Designing a minibinder against dual specificity tyrosine-phosphorylation-regulated kinase 4-like from Gadus chalcogrammus

Target sequence: MRPPNASTVFRKHLTPFEQRGIKQYKEVWYLGIAEEKVQETFPLRSGYDDRKGHYKMVIKDHIAYRYEVLELMGEGTFGRVLKCRDHQTQQLVAMKVIANDQRYADEAMAEVEILELLQKDDEDGVANVVHMKEYFQFRDHLCISFDLMGWVWKTKASYPA

Starting binder sequence: MSEEEFEKALKYLFKLFKRVEKKVKKKGEKEGDKKKSKKENKILGKFFKKEFKELKKAYKASQ

Here is the predicted structure of the unmutated complex.
């Protein structure tokens, strides 16, 4: 569904913040059906951060109008790792949601850059080195998605000398 | 997975990580940012350790 149509048709299911923000997306795959969505709070924070700067995850809400939040898998000073359903592919992913803190965002981007170099140099995917799928900003949090499945070394691939 | 296949895969993994290490070092020298280069090398080492562990797991599972 295209964003303008989603905003008009499903307005009663979107918070005021979502009604504005959904227009930035070319495609909408999931709107979130949580019983209680986080409401925008006005002051210094985006309203989606807890006291530690971690993303206020809500089970069955969306990330980027595509991923459904299923459960918290882990947490650290960097932020949180969420189990999500990707409604575009119907696959499960691990979503690393970095705390809204520039130091942790910078560290996470350094990791992303290294993962991209490894993926680029392993063009045939022989080593199965990296499970990162994509990264993006959502509600002031860097989000990085990873495959939950499939770090199986390929037995058919020849290993270059 | 045979022992020979494991050794070949390990050599491939090592060569891949050495190539990326060289790219990180060259970039760090051009930019003059030793702190960034040190951080990137630590990250690369972390990823190598993870992939080596997974390769050993696959070898052990095949025995």
């Amino acid at each position: 569904m295209r964003p303008p149509n989603a905003s008009t048709v499903f307005r009663k299911h979107l918070t005021p913040f979502e009604q504005r923000g959904i227009k930035q997306y070319k495609e909408v795959w999931y709107l979130g059906i949580a019983e209680e969505k986080v409401q925008e709070t006005f002051p210094l924070r985006s309203g989606y951060d807890d006291r530690k700067g971690h993303y206020k995850m809500v089970i069955k809400d969306h990330i980027a109008y595509r991923y459904e939040v299923l459960e918290l898998m882990g947490e650290g000073t960097f932020g949180r790792v969420l189990k999500c359903r990707d409604h575009q592919t119907q696959q499960l992913v691990a979503m690393k949601v970095i705390a809204n803190d520039q130091r942790y965002a910078d560290e996470a981007m350094a990791e992303v850059e290294i993962l991209e170099l490894l993926q680029k140099d392993d063009e045939d995917g022989v080593a199965n080195v990296v499970h990162m799928k994509e990264y993006f900003q959502f509600r002031d949090h860097l989000c990085i998605s990873f495959d939950l499945m499939g770090w199986v070394w390929k037995t058919k691939a020849s290993y270059p000398a | 997975m045979s022992e020979e296949e494991f050794e070949k895969a390990l050599k491939y993994l090592f060569k891949l990580f050495k190539r990326v290490e060289k790219k990180v070092k060259k970039k760090g020298e051009k930019e003059g940012d030793k702190k960034k280069s040190k951080k990137e090398n630590k990250i690369l080492g972390k990823f190598f350790k993870k992939e080596f562990k997974e390769l050993k797991k696959a070898y052990k599972a095949s025995q």

All structures and effects on binding described here come from a prediction model, not from laboratory measurement.

1. What do K50→Q and E51→N, in the binder's second helix, do to the starting design? They are predicted to improve binding, and this mutant becomes the template for further substitutions. Q50 grazes target V129 and V130, N51 keeps the contact with V129, and binder E54 now reaches it too. Uncharged side chains may suit this nonpolar loop patch better.

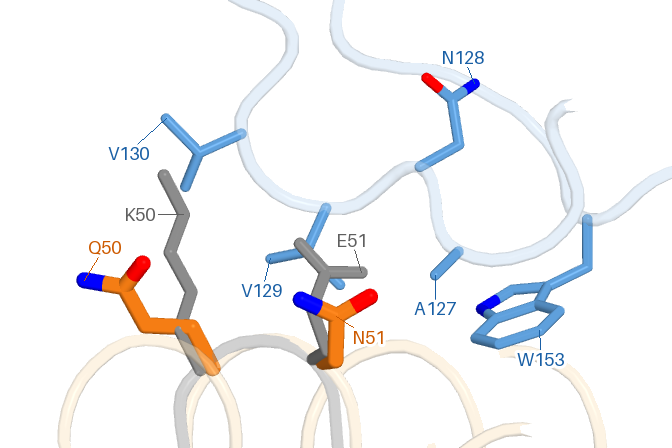
E51→N and K50→Q near target V129 and V130, with old side chains gray, new ones orange and target residues blue. In every panel, a dashed line is a polar contact in that particular model; the text follows the consensus of the predictions, so the two can differ.

2. How does the template respond to F17→Y in the first helix, with E40→L and I43→V in the second? Predicted affinity is higher, so all three are kept. Binder E40 sat near the like-charged target E113, whereas L40 lies against A110, E113 and I114, and binder K36 gains a salt bridge to E113. Y17 and V43 retain their predecessors' contacts. Relief of repulsion is a plausible cause, though no substitution is tested alone.

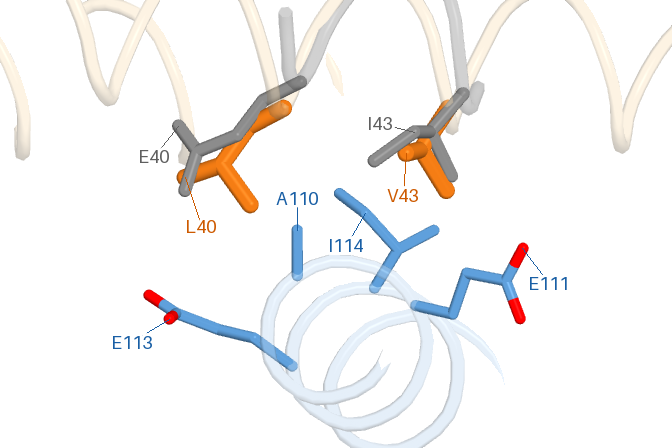
I43→V and E40→L beside target A110, E111, E113 and I114.

3. What follows from K8→N, K39→F and V43→E? The mutant ranks far lower, and the model cannot place it reliably. In the template, V43 rests on target A110, E111 and I114, so glutamate there would probably bury a charge beside another acid. Losing the lysines, which lie near target Y159 and A110, may also contribute.

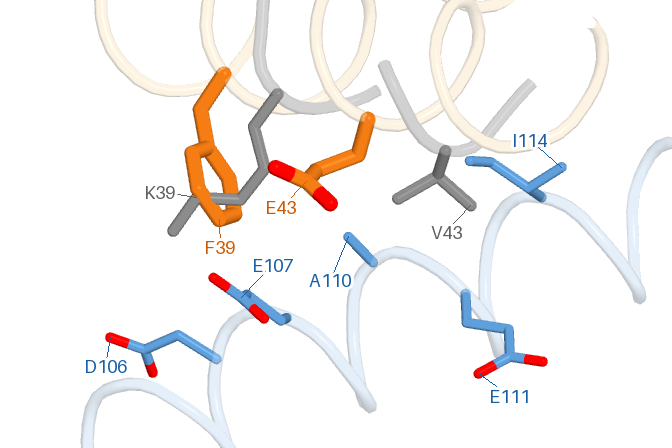
V43→E and K39→F near target E107, A110, E111 and I114.

4. How do L13→F and R19→M in the first helix fare? They are predicted to impair binding. L13 leaned on target W153, but F13 only brushes A127, perhaps because its ring fits poorly. M19 still touches target D121 but cannot form arginine's salt bridge.

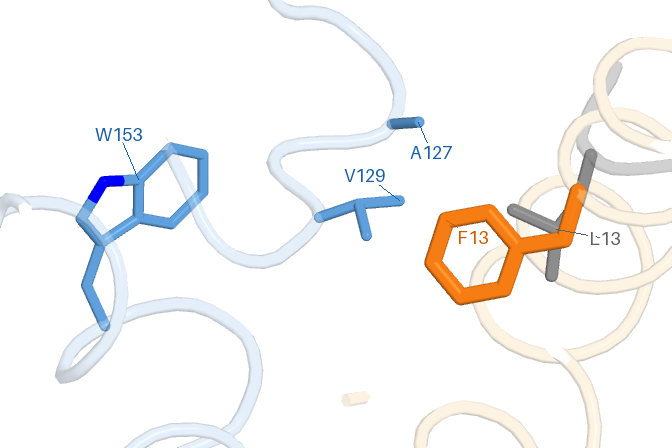
L13→F with target A127, V129 and W153.

5. What is the effect of A9→N, L40→I and V43→M? The mutant is predicted to bind much more weakly. N9 loses target Y159, and I40 loses E113. M43 keeps valine's partners, but its length may disturb the fit, since nearby binder K46 loses its salt bridge to target E111.

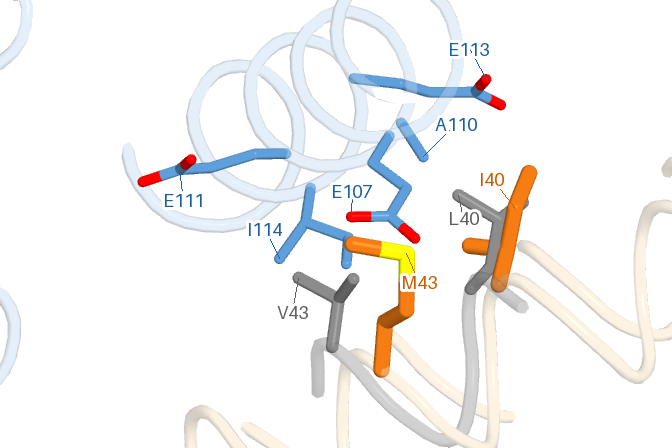
V43→M and L40→I against target A110, E111, E113 and I114.

6. What happens with L13→I and K39→R? The pair is predicted to be beneficial and enters the template. I13 keeps target W153 and adds A127. K39 contacted only target A110, while R39 also reaches D106 and E107, acidic neighbors that should suit its broad, positively charged tip.

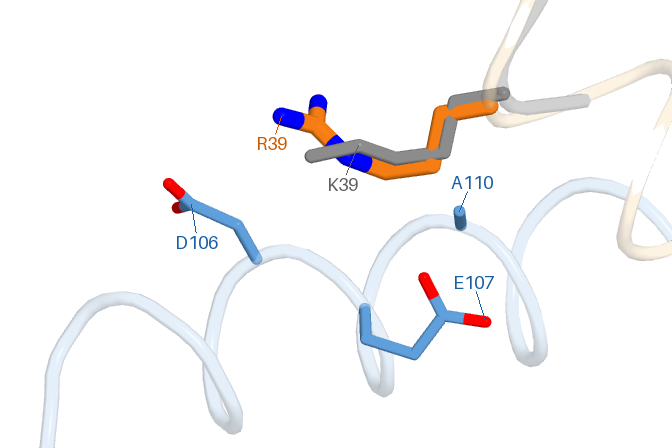
K39→R with target D106, E107 and A110.

7. Where do E54→K and L55→M, late in the second helix, leave the design? It ranks lower than the template. K54 still meets target W151, but M55 moves from W153 to W151, and binder F47, Q50 and N51 all lose W151. The fit around these tryptophans seems easily disturbed.

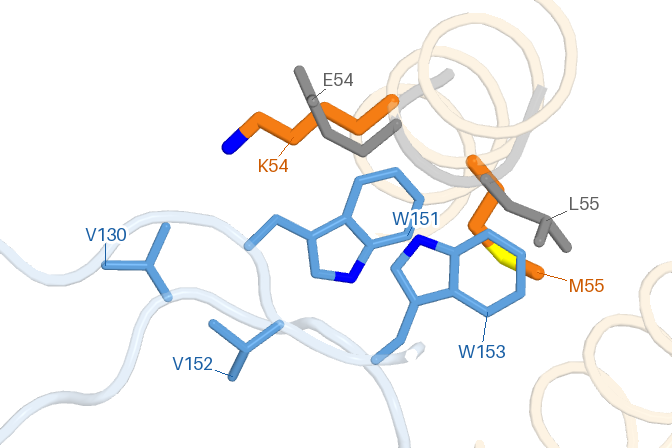
E54→K and L55→M beside target W151 and W153.

8. What comes of A9→W with N51→I? Predicted affinity is much lower. W9 gains target D124, V126, K156 and a hydrogen bond to the K154 backbone, but loses Y159, while binder Y12 shifts away from A127 and P160. I51 cannot make asparagine's hydrogen bond to the target A127 backbone. The new contacts apparently come at the cost of the existing fit.

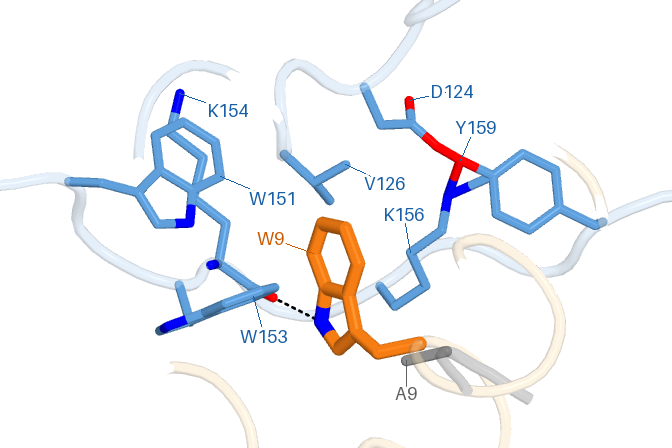
A9→W among target D124, V126, W153, K154, K156 and Y159.

9. How do Y17→Q and V43→N affect binding? They are predicted to be strongly deleterious, and no dependable complex emerges. In the template, Y17 covers target L118 and V43 covers I114. Polar amides are probably poor partners for these hydrophobic side chains.

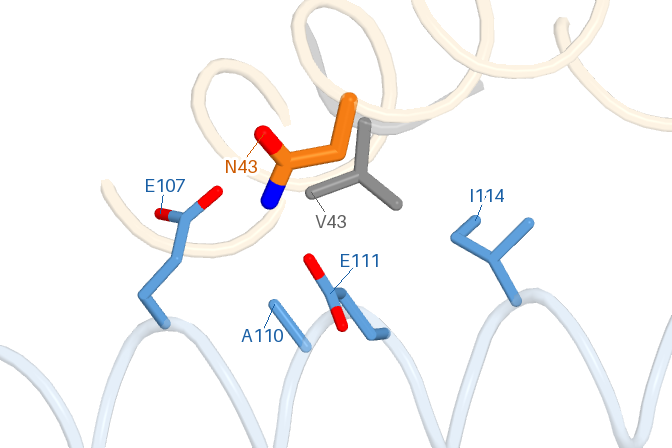
V43→N, overlaid on the template's pose, near target A110, E111 and I114.

10. What do A9→L and R39→S bring? The mutant is predicted to bind more weakly. A9 nestled against target W153 and Y159, whereas L9 only skims V126 and W153, which suggests, as asparagine and tryptophan did, that room here is limited. The short S39 gives up target D106 and E107.

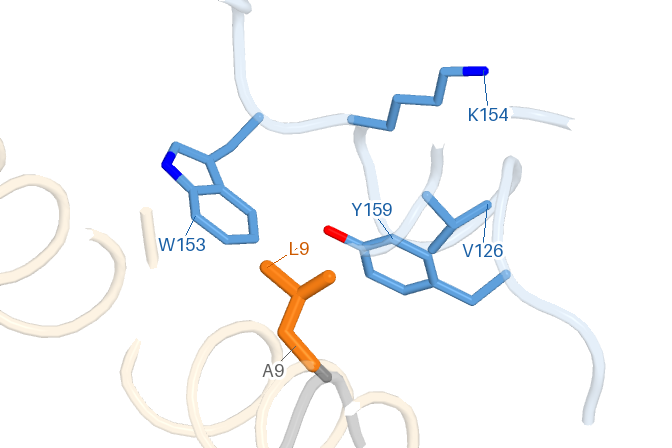
A9→L with target V126, W153 and Y159.

11. What results from R19→Y, L40→Y and A58→R? The mutant ranks far lower. Y40 adds a hydrogen bond to target E113 and R58 adds contact with W151, but Y19 forfeits the salt bridge to D121. Binder K46 also approaches the like-charged target K96, and I13 loses W153, hinting that the added bulk shifts the binder.

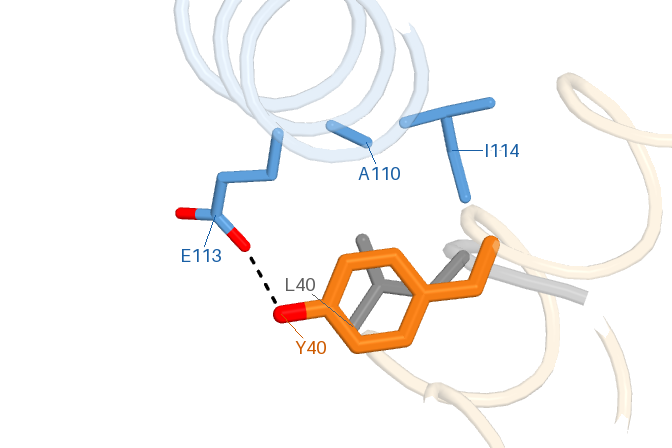
L40→Y against target A110, E113 and I114.

12. How does the design take K36→E and E54→S? They are predicted to impair binding. At binder position 36, a salt bridge to target E113 turns into a like-charge encounter, which is probably unfavorable. S54 only grazes target W151, against which the longer glutamate rested.

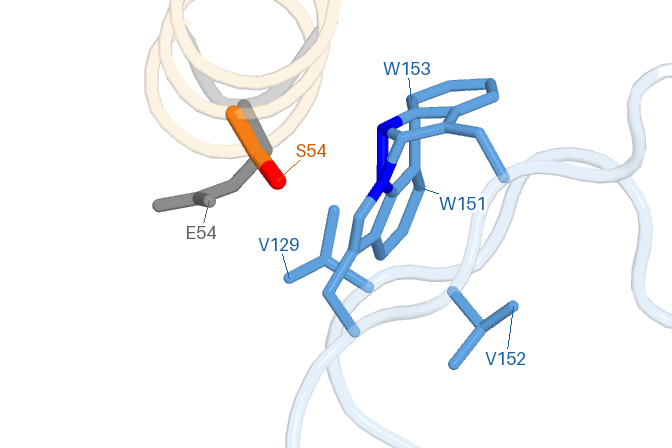
E54→S near target W151 and W153.

13. What is the outcome of L16→Y, V43→T and Q50→L? Predicted affinity is lower. Y16 keeps target L118, D121 and D122 and adds a hydrogen bond to the L118 backbone. T43 retains valine's contacts but brings a hydroxyl to a largely nonpolar spot. L50 trades target W151 for V129, and binder F47 loses W151 too, which may outweigh the gains.

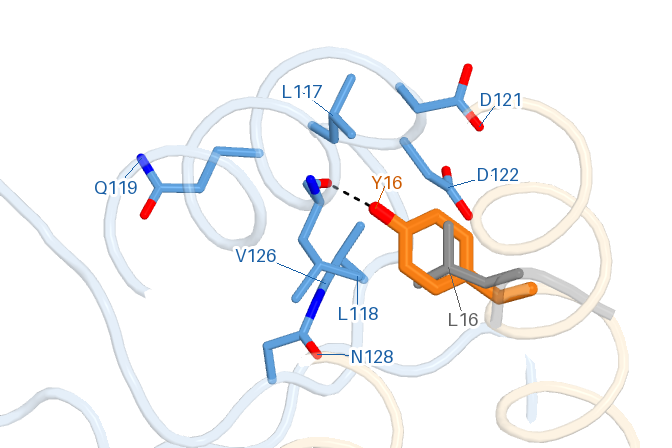
L16→Y beside target L118, D121 and D122.

14. What about F47→W together with N51→V? The combination is predicted to be deleterious. F47 sat among target E111, I114, L115 and W151, but W47 lies against L118 and A127 instead, perhaps too large for the original site. V51, like isoleucine earlier, loses the hydrogen bond to the target A127 backbone.

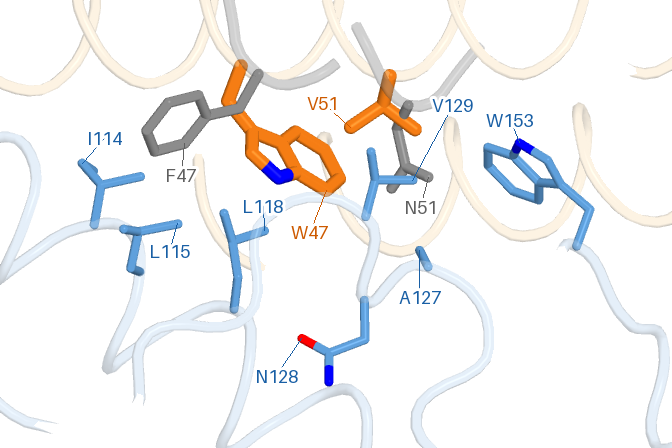
F47→W and N51→V near target I114, L115, L118, A127 and V129.

15. How do V20→T, K27→E and K46→R compare with the template? They are predicted to be roughly neutral and are not kept. T20 preserves valine's contacts with target L117 and L118. E27 loses the salt bridge to target E113, while R46 pairs with E107 as well as E111. These effects may cancel, or each may be small.

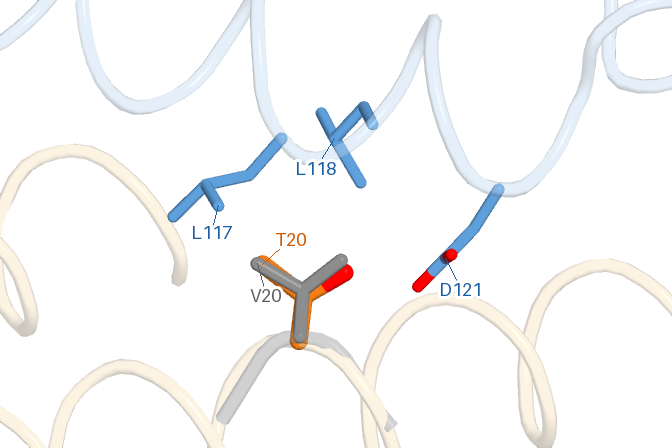
V20→T with target L117, L118 and D121.

16. What do K27→N, F47→I and A58→S produce? The mutant ranks lower. N27 loses the bridge to target E113, and S58 stays on W153. I47 holds target I114 and L115 but no longer reaches E111 or W151. Since K27 was replaced without a net penalty in the previous mutant, the lost ring is the likelier cause.

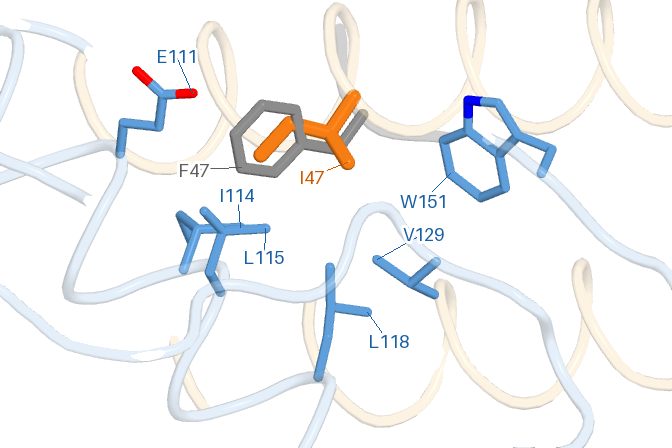
F47→I among target E111, I114, L115 and W151.

17. What happens when L16→Y is paired with Y17→L? Predicted binding is far weaker, with no trustworthy placement of the binder. Both template residues contact target L118. Y16 still allowed a modelled complex when Y17 was present, so the ring at binder position 17 may matter, alone or together with its neighbor.

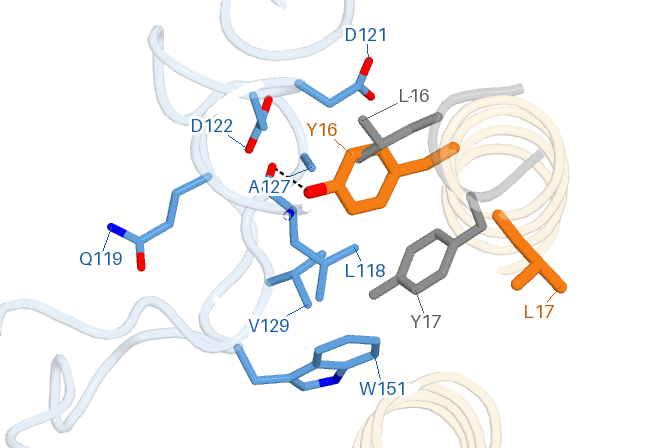
L16→Y and Y17→L near target L118, D121 and D122.

18. What is the effect of K27→I and L55→Q? They are predicted to impair binding. I27 replaces the salt bridge to target E113 with faint contacts. Q55 leaves target W153, as do binder A9 and I13, suggesting that leucine helps hold a hydrophobic cluster around that tryptophan.

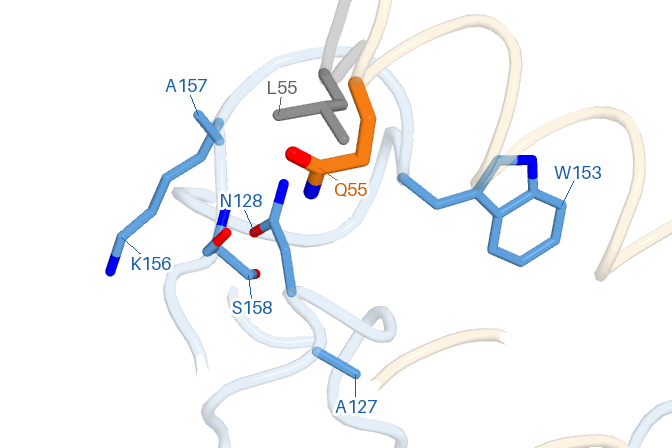
L55→Q near target A127, N128, W153 and A157.

The best design overall is mutant 6, which carries L13→I, F17→Y, K39→R, E40→L, I43→V, K50→Q and E51→N. It ranks far higher than the start, and its interface is predicted with confidence.

Final binder sequence: MSEEEFEKALKYIFKLYKRVEKKVKKKGEKEGDKKKSKRLNKVLGKFFKQNFKELKKAYKASQ

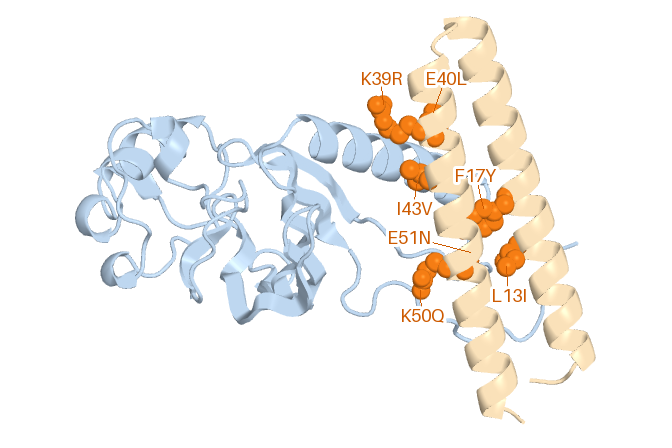
The whole final complex, with the target pale blue, the binder pale orange and side chains that differ from the start as orange spheres.

Because substitutions were always combined, preferences at single positions are inferences. The predictions favor a closely fitted hydrophobic face against target A110, I114, L115 and L118: leucine at binder positions 16 and 40, aromatic Y17, compact V43, and F47 rather than a larger or smaller residue. Around target W151 and W153, they favor small A9, aliphatic I13 and L55, and Q50 and E54 resting on W151, with N51 hydrogen bonding to the A127 backbone. Binder Y12, never varied, adds a hydrogen bond to target D122.

Along the target's acidic rim, the predictions favor positive binder residues: R19 and K23 by D121, K36 by E113, R39 by D106 and E107, and a basic residue at 46 by E111. They disfavor acids at binder positions 36 and 40, extra bulk at 9, polar or long side chains at 43, and new contacts that displace the binder from the target's tryptophans.